Designing a minibinder against a Pelotomaculum thioredoxin-like protein

The target is a thioredoxin-like fold domain-containing protein from Pelotomaculum.

Target sequence: MDIKVMGAGCAKCNKLEQMVMEVLADLNERVNVSHVRDFKEIASYGILRTPALIINGQVKLTGMVPPKEKLKEIITSEMTKRG

Starting binder sequence: GKSRKEIAIELIKEIIKLAKDFLKGGGGDEEDEEWFIDEMDKLSEKDKEETKEKFYNTVKKNVDDKKALKLLKELLKIL

In silico complex, binder last:
């Protein structure tokens, strides 16, 4: 599982990244998390607003920081997929 | 009249409304549509054109709404 947080390092981008780390710690999971700041790379995913959450190359949300429980649901759902 | 930036912001908002399935942006807090415009403006002319092409192609692959794609072309013309 690969998780990317995208954005230029604004407060919302940092908050989303921190919340991802908290959820992974709560789940006792060791997942690679990176923060992508390069605009050309972010735009190649078709993203108009940041922050954005990408899991295994798929955009899961843009332009928001979700509640922690919602983020946990998203991450847990991706962990149970076979594909 | 409206500035180029204000027009681009309105276009971004309308495109997102029409293409929610792919461009899904939740709006808990107020969102800053200026980011895309500002970052595009920073690029060289060559990088800008390459980025516009890649962006459009990615959205077109995932969005069937013809009005949304038309508005996206309008947005990229003024950026």
């Amino acid at each position: 599982m690969d998780i990317k947080v995208m954005g230029a390092g604004c407060a919302k981008c940092n908050k989303l990244e921190q919340m991802v780390m908290e959820v992974l710690a709560d789940l006792n999971e060791r997942v690679n998390v990176s923060h992508v700041r390069d605009f050309k790379e972010i735009a190649s995913y078709g993203i108009l607003r940041t922050p954005a959450l990408i899991i295994n190359g798929q955009v899961k949300l843009t332009g928001m920081v979700p509640p922690k429980e919602k983020l946990k649901e998203i991450i847990t759902s991706e962990m149970t997929k076979r594909g | 009249g409206k500035s180029r930036k204000e027009i681009a912001i309105e276009l971004i908002k309308e495109i997102i409304k029409l293409a929610k399935d792919f461009l899904k942006g939740g709006g808990g807090d107020e969102e800053d549509e200026e980011w895309f415009i500002d970052e595009m403006d920073k690029l060289s002319e060559k990088d800008k054109e390459e980025t516009k092409e890649k962006f459009y192609n990615t959205v077109k692959k995932n969005v069937d709404d013809k009005k949304a794609l038309k508005l996206l072309k309008e947005l990229l013309k003024i950026l």

All structures and effects on binding here are a model's plausible estimates, and none has been measured.

Variant 1. The starting binder, our first baseline, receives alanine in place of both Phe36 and Leu43. Phe36, in helix 2, rests against target Phe39 and Leu48, and loop residue Leu43 against target Phe39 and Lys40. Predicted affinity falls sharply. The model cannot place the binder reliably, probably because the two truncations strip away nonpolar surface around target Phe39.

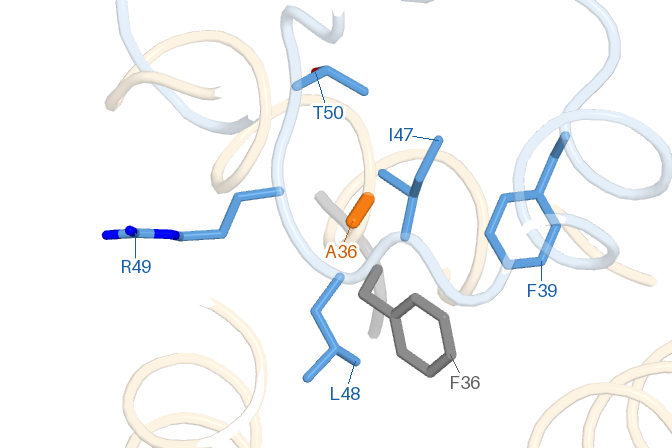
Alanine in place of Phe36, overlaid on the baseline pose near target Phe39 and Leu48, with the old side chain gray, the new one orange and target residues blue. Each close-up shows one of several predicted models, with close polar atoms joined by dashes; a bond that most other predictions lack is treated as absent in the text.

Variant 2. Proline goes in place of Lys24, and alanine in place of Gly28 and Lys54. Only Lys24 has a steady contact, a backbone hydrogen bond with target Thr62. The combination is predicted to strengthen binding and becomes the baseline. Pro24 keeps that bond, adds another to Thr62 and meets target Lys60, while Ala28 grazes target Arg49 and Ala54 reaches target Ser44. A stiffer loop may help, though the substitutions cannot be credited separately.

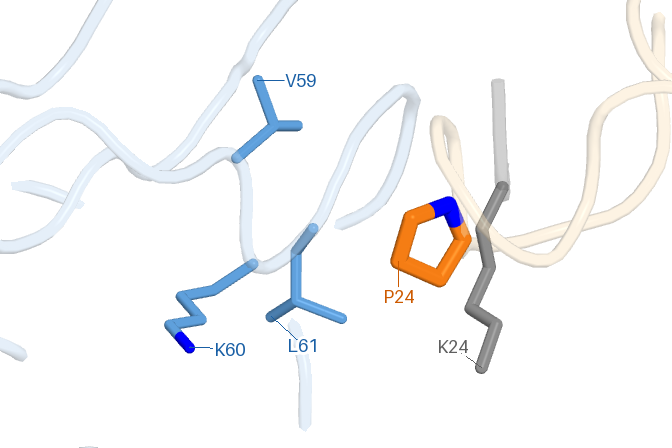
Proline in place of Lys24, with target Val59, Lys60 and Leu61.

Variant 3. Leucine is tried in place of Ala28, which grazes target Arg49, and valine in place of Asp47, which forms a salt bridge from helix 3 to target Lys40. Predicted binding is essentially unchanged, so the baseline stays. Leu28 makes no lasting contact and Val47 only brushes Lys40, suggesting that this salt bridge is dispensable.

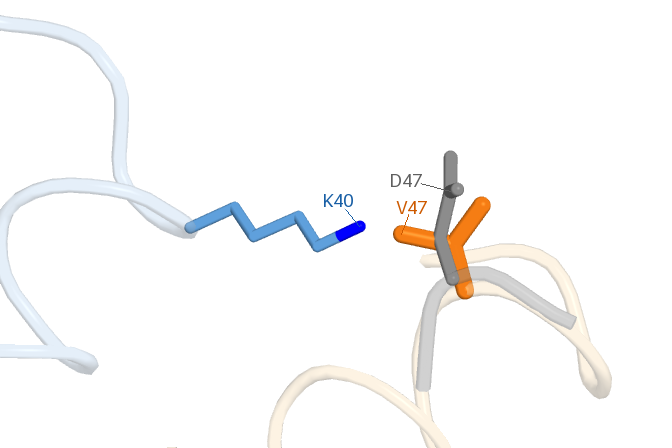
Valine in place of Asp47, with target Lys40.

Variant 4. Glutamate in place of Gly27 accompanies leucine in place of Phe55. The glycine's backbone hydrogen-bonds to target Arg49, and the helix 3 phenylalanine covers target Ala43, Gly46 and Leu48. Predicted affinity holds about level, and neither substitution is kept. Glu27 loses the hydrogen bond, while Leu55 still reaches Gly46 and Leu48. The effects may be small or may cancel.

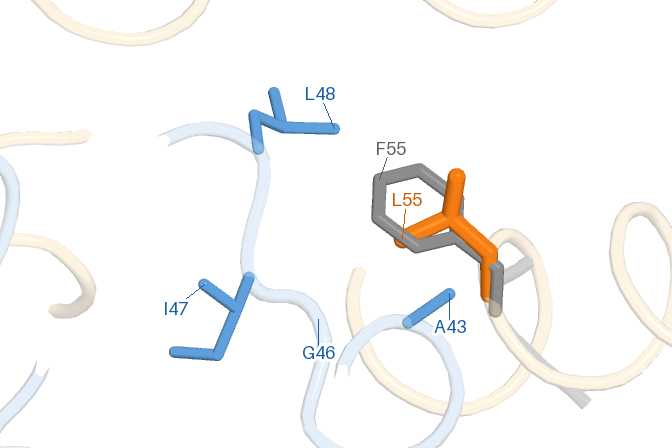
Leucine in place of Phe55, with target Ala43, Gly46, Ile47 and Leu48.

Variant 5. Serine goes in place of both Glu39, which lies against target Phe39, and Asp47, the partner of target Lys40. The model finds this variant about as likely to bind, and the baseline stands. Each serine still touches the same neighbor, and losing the Asp47 salt bridge again appears to cost little.

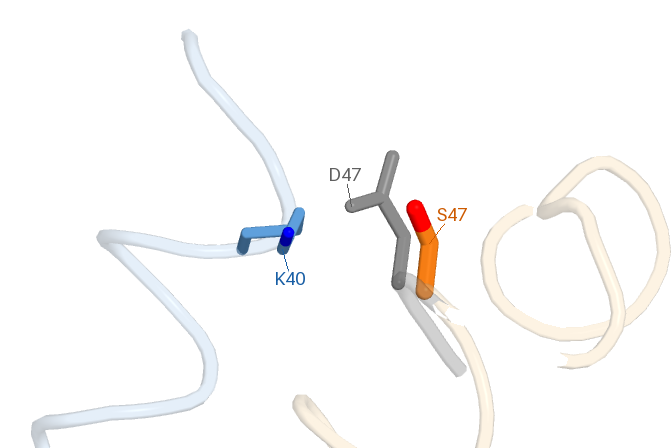
Serine in place of Asp47, with target Lys40.

Variant 6. Alanine in place of Glu33, which now only skims target Arg49, is paired with leucine in place of Phe55, over target Ala43, Gly46 and Leu48. This is expected to enhance affinity, and both substitutions enter the baseline. Ala33 has no steady contact, Leu55 holds Gly46 and Leu48, and binder Leu23 gains contact with target Leu48. Variant 4 showed the same repacking without a gain, so alanine's preference for helices may contribute, or Glu27 may have masked a benefit there.

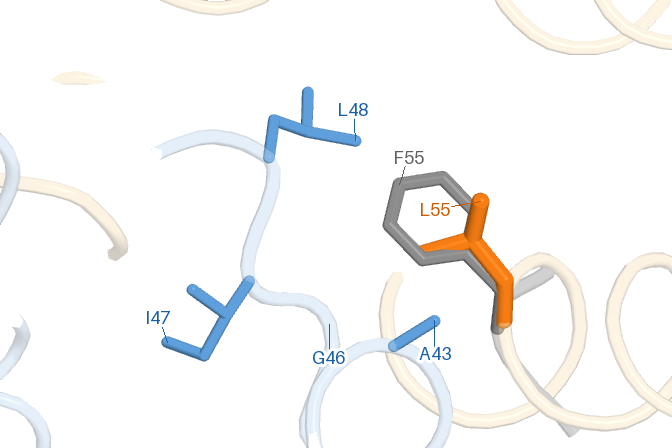
Leucine in place of Phe55, beside target Ala43, Gly46, Ile47 and Leu48.

Variant 7. Here methionine is in place of Phe22 and serine in place of Asp32. Phe22, in helix 1, touches target Gly46 and Val59, and Asp32, in helix 2, forms a salt bridge with target Arg49. Predicted binding is greatly reduced. Met22 no longer reaches Val59, and Ser32 touches Arg49 without a charge to pair with it. Either loss could be responsible.

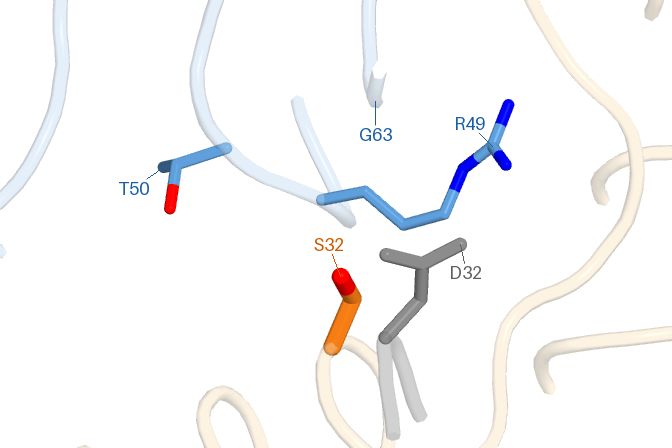
Serine in place of Asp32, with target Arg49, Thr50 and Gly63.

Variant 8. The substitutions are tyrosine in place of Phe22, arginine in place of Met40 and glycine in place of Glu50. The old residues respectively touch target Gly46 and Val59, lean on target Phe39, and pair with target Lys40. The variant is much less likely to bind, by the model. Tyr22 trades its packing for a hydrogen bond to the backbone of target Tyr45, Arg40 stays against Phe39, and Gly50 loses Lys40. Polar groups may suit those nonpolar contacts poorly, and glycine may loosen helix 3.

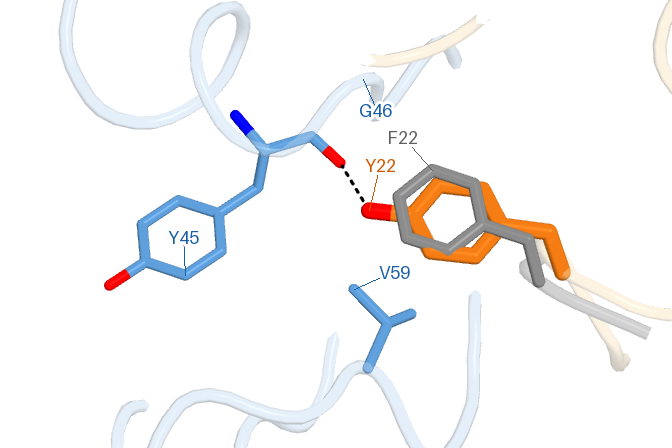
Tyrosine in place of Phe22, with target Tyr45, Gly46 and Val59.

Variant 9. Leucine alone goes in place of Glu50, the other salt-bridge partner of target Lys40. Predicted affinity scarcely moves, and the baseline is retained. Leu50 makes no steady contact, so losing this bridge probably does not explain variant 8.

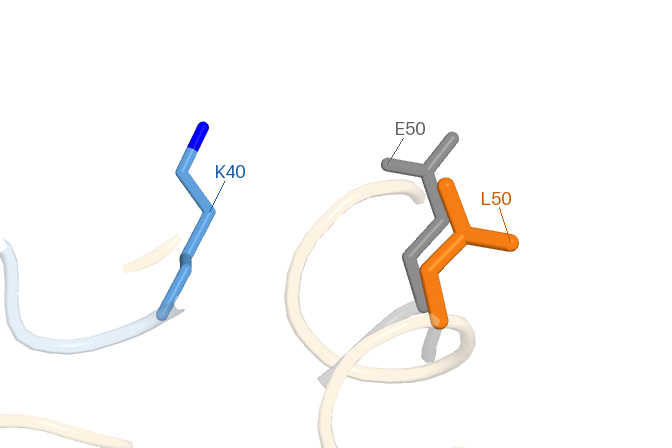
Leucine in place of Glu50, with target Lys40.

Variant 10. Phenylalanine in place of Asp32 changes the residue paired with target Arg49. It is predicted to weaken binding. The ring touches target Leu48, Arg49 and Thr50, but the salt bridge is gone and binder Trp35 loses Arg49 and Thr50. The added bulk apparently competes with a neighbor and fails to repay the lost charge.

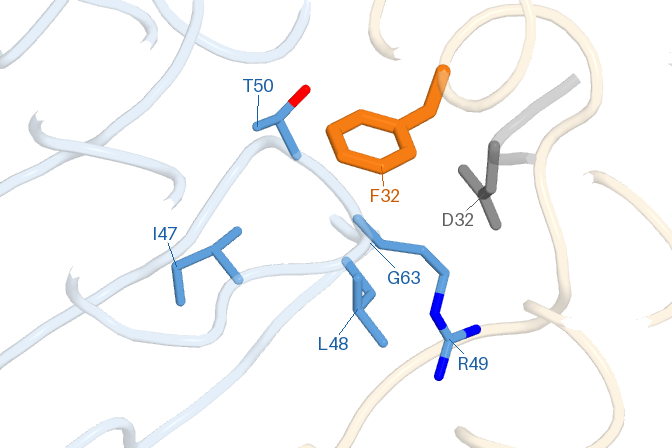
Phenylalanine in place of Asp32, with target Leu48, Arg49 and Thr50.

Variant 11. Asparagine goes in place of Leu23, which nestles against target Ile47 and Leu48, and lysine in place of Ala54, beside target Ser44. A large drop in affinity is predicted. Asn23 hydrogen-bonds to the backbone of target Gly46 and Leu48, Lys54 still touches Ser44, and binder Phe22 loses target Val59. Polar groups must shed water to bond, so the new bonds may not make up for leucine's hydrophobic contact, though Lys54 could share the blame.

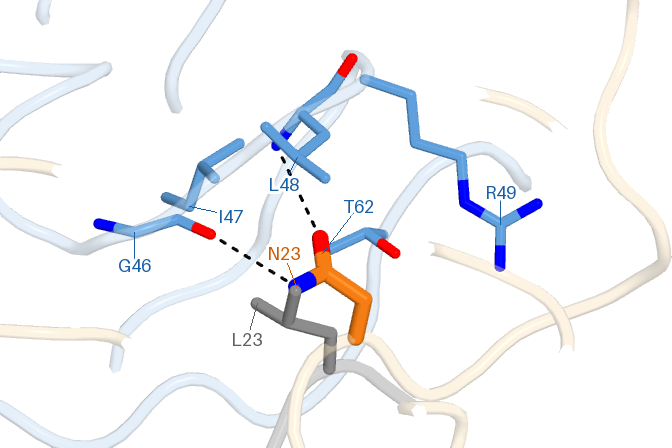
Asparagine in place of Leu23, with target Gly46, Ile47, Leu48, Arg49 and Thr62.

Variant 12. The only substitution is proline in place of Gly27, whose backbone hydrogen-bonds to target Arg49. Predicted affinity rises, making this the baseline. The contacts stay the same and so do not explain the gain. Proline plausibly holds this glycine-rich loop near its bound shape, leaving less freedom to be lost on binding.

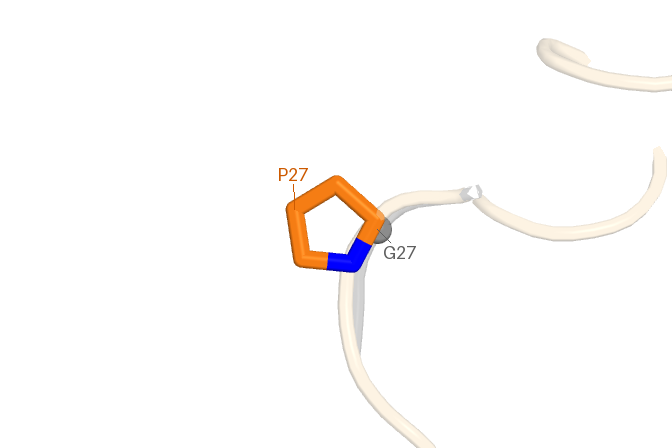
Proline in place of Gly27, with no target residue close enough to draw.

Variant 13. Tryptophan is tried in place of Phe36, against target Phe39 and Leu48. Predicted binding is reduced. Trp36 keeps both contacts and hydrogen-bonds to the backbone of target Ile47, but binder Trp35 loses target Leu48 and Arg49, and binder Leu23 loses target Thr62. The larger ring probably crowds its neighbors.

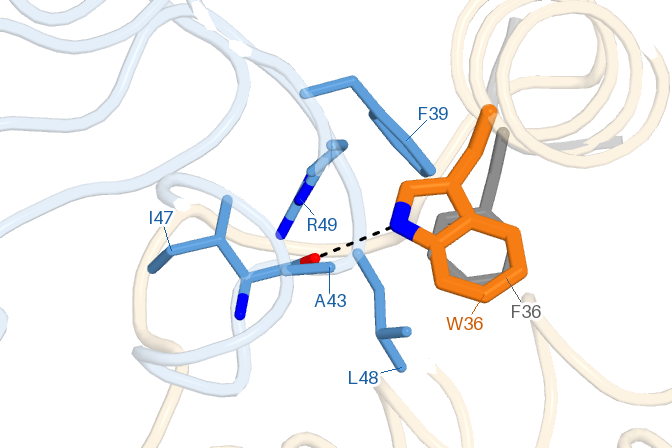
Tryptophan in place of Phe36, with target Phe39, Ile47 and Leu48.

Variant 14. Glycine returns in place of Ala28, at the edge of target Arg49, alongside glutamate in place of Lys67, a helix 4 residue with no steady target contact. The pair is expected to reduce affinity greatly. Gly28 brushes target Arg49 and Gly63, Glu67 remains out of contact, and binder Asp32 switches its salt bridge from Arg49 to target Lys12. A looser loop could explain this, but the charge reversal may also matter.

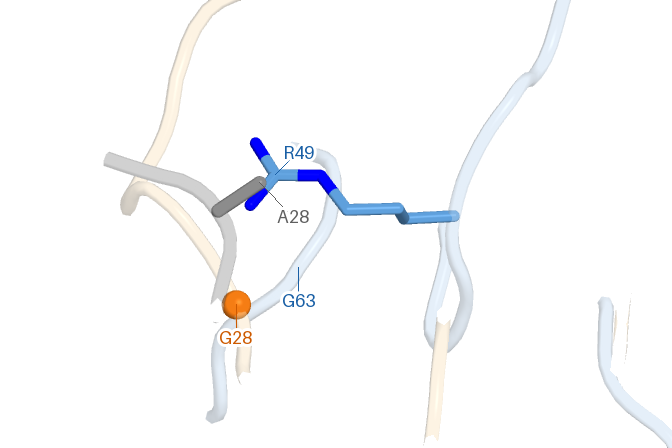
Glycine in place of Ala28 near target Arg49 and Gly63, with the earlier binder overlaid on the variant's pose.

Variant 15. Phenylalanine goes in place of Pro27 and glutamate in place of Asp32. Both old residues engage target Arg49, by a backbone hydrogen bond and a salt bridge respectively. Predicted affinity falls steeply. Glu32 preserves the bridge, whereas Phe27 loses the hydrogen bond. Giving up proline's restraint is a plausible cause, though the longer acid may also fit poorly.

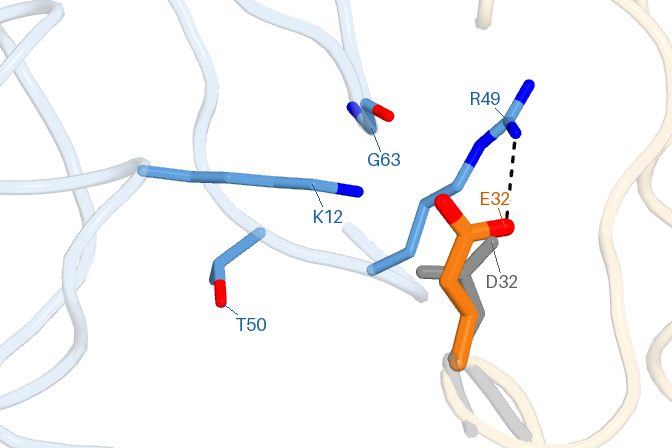
Glutamate in place of Asp32, with target Lys12, Arg49, Thr50 and Gly63.

Variant 16. Phenylalanine in place of Pro24 joins tyrosine in place of Phe36. Pro24 touches target Lys60 and hydrogen-bonds to target Thr62, and Phe36 meets target Phe39 and Leu48. This is predicted to weaken binding substantially. Phe24 keeps the bonds but shifts to target Leu61, Tyr36 bonds to the backbone of target Ile47, and binder Asp32 loses its salt bridge. Loop flexibility and crowding at position 36 may both contribute.

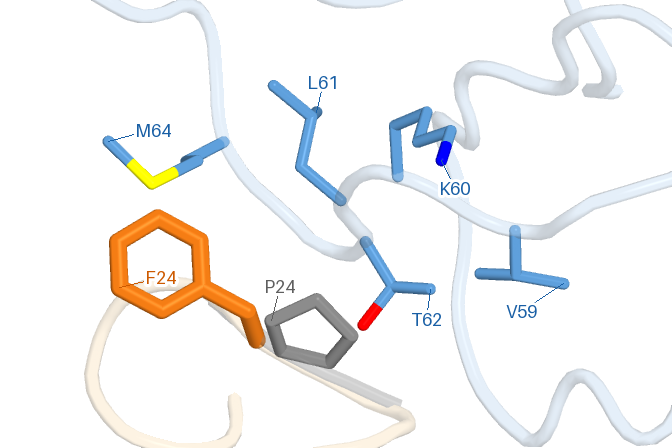
Phenylalanine in place of Pro24, with target Lys60, Leu61 and Thr62.

Variant 17. Leucine goes in place of both Glu39 and Ala54, and arginine in place of Asp47. The old residues touch target Phe39, Ser44 and Lys40, respectively. By the model, binding becomes far less likely. No dependable arrangement emerges, so the reasons are speculative: Arg47 may repel Lys40, or the leucines may fit badly.

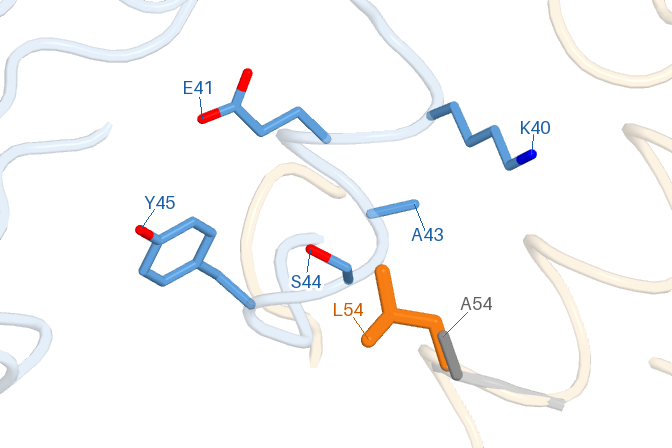
Leucine in place of Ala54, overlaid on the baseline pose near target Lys40, Ala43 and Ser44.

Variant 18. Glutamine goes in place of Ile15 and Asp32, and tyrosine in place of Ile16. Both helix 1 isoleucines touch target Leu48, while Ile16 and Asp32 contact target Arg49. Predicted binding is sharply reduced. Gln15 and Tyr16 keep those neighbors, Gln32 swaps the salt bridge for hydrogen bonds to target Arg49 and Gly63, and binder Leu23 and Trp35 lose Leu48. Poorer hydrophobic cover and the missing charge are both likely causes.

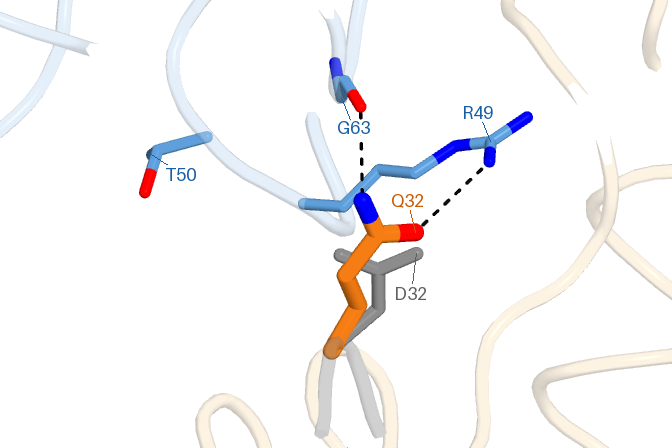
Glutamine in place of Asp32, with target Arg49, Thr50 and Gly63.

Variant 19. Asparagine goes in place of Ile16, glutamine in place of Gly26 and serine in place of Ala54. Ile16 touches target Leu48 and Arg49, the Gly26 backbone bonds to Arg49, and Ala54 meets target Ser44. The set is expected to reduce affinity. Gln26 keeps its bond and reaches target Met64, and Ser54 stays by Ser44, but Asn16 loses Arg49. A polar residue beside Leu48 is again a possible cause.

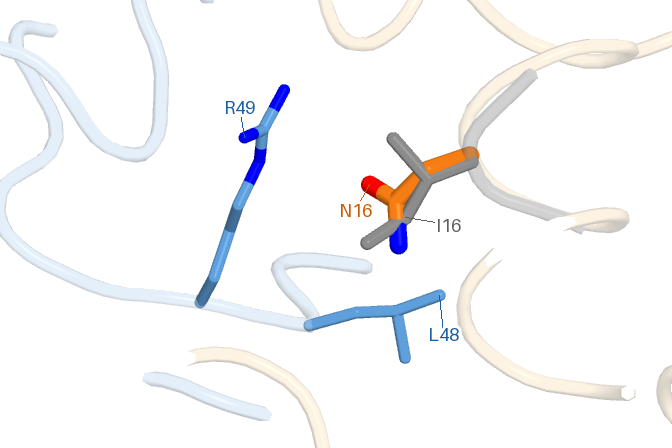
Asparagine in place of Ile16, with target Leu48 and Arg49.

The best design is variant 12, carrying Pro24, Pro27, Ala28, Ala33, Ala54 and Leu55. Its interface is confidently modelled, and it is predicted to bind much more strongly than the starting binder.

Final sequence: GKSRKEIAIELIKEIIKLAKDFLPGGPADEEDAEWFIDEMDKLSEKDKEETKEALYNTVKKNVDDKKALKLLKELLKIL

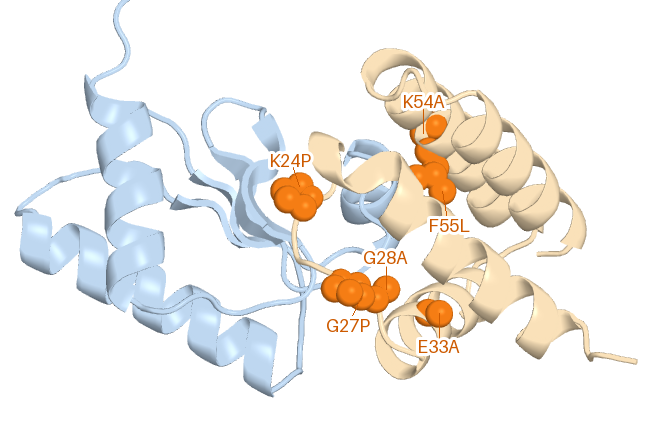
The final complex, with the target pale blue, the binder pale orange and side chains that differ from the start as orange spheres.

The predictions favor hydrophobic cover for target Phe39 and Leu48, supplied by binder Ile15, Ile16, Leu23, Trp35, Phe36, Met40, Leu43 and Leu55, with Phe22 against target Gly46 and Val59. Phenylalanine fares best among the residues tried at position 36. Target Arg49 appears best served by aspartate at binder position 32 and by backbone hydrogen bonds from a restrained loop, which also bonds to target Thr62. Proline at 27 is the one gain isolated to a single substitution, while support for Pro24 and the alanines comes from combinations.

Either salt bridge to target Lys40 seems expendable, though a positive charge beside it may be risky. The predictions argue against shrinking Phe36 and Leu43 together, adding bulk beside Trp35, loosening the loop, or trading nonpolar contacts for polar ones, even when new hydrogen bonds appear.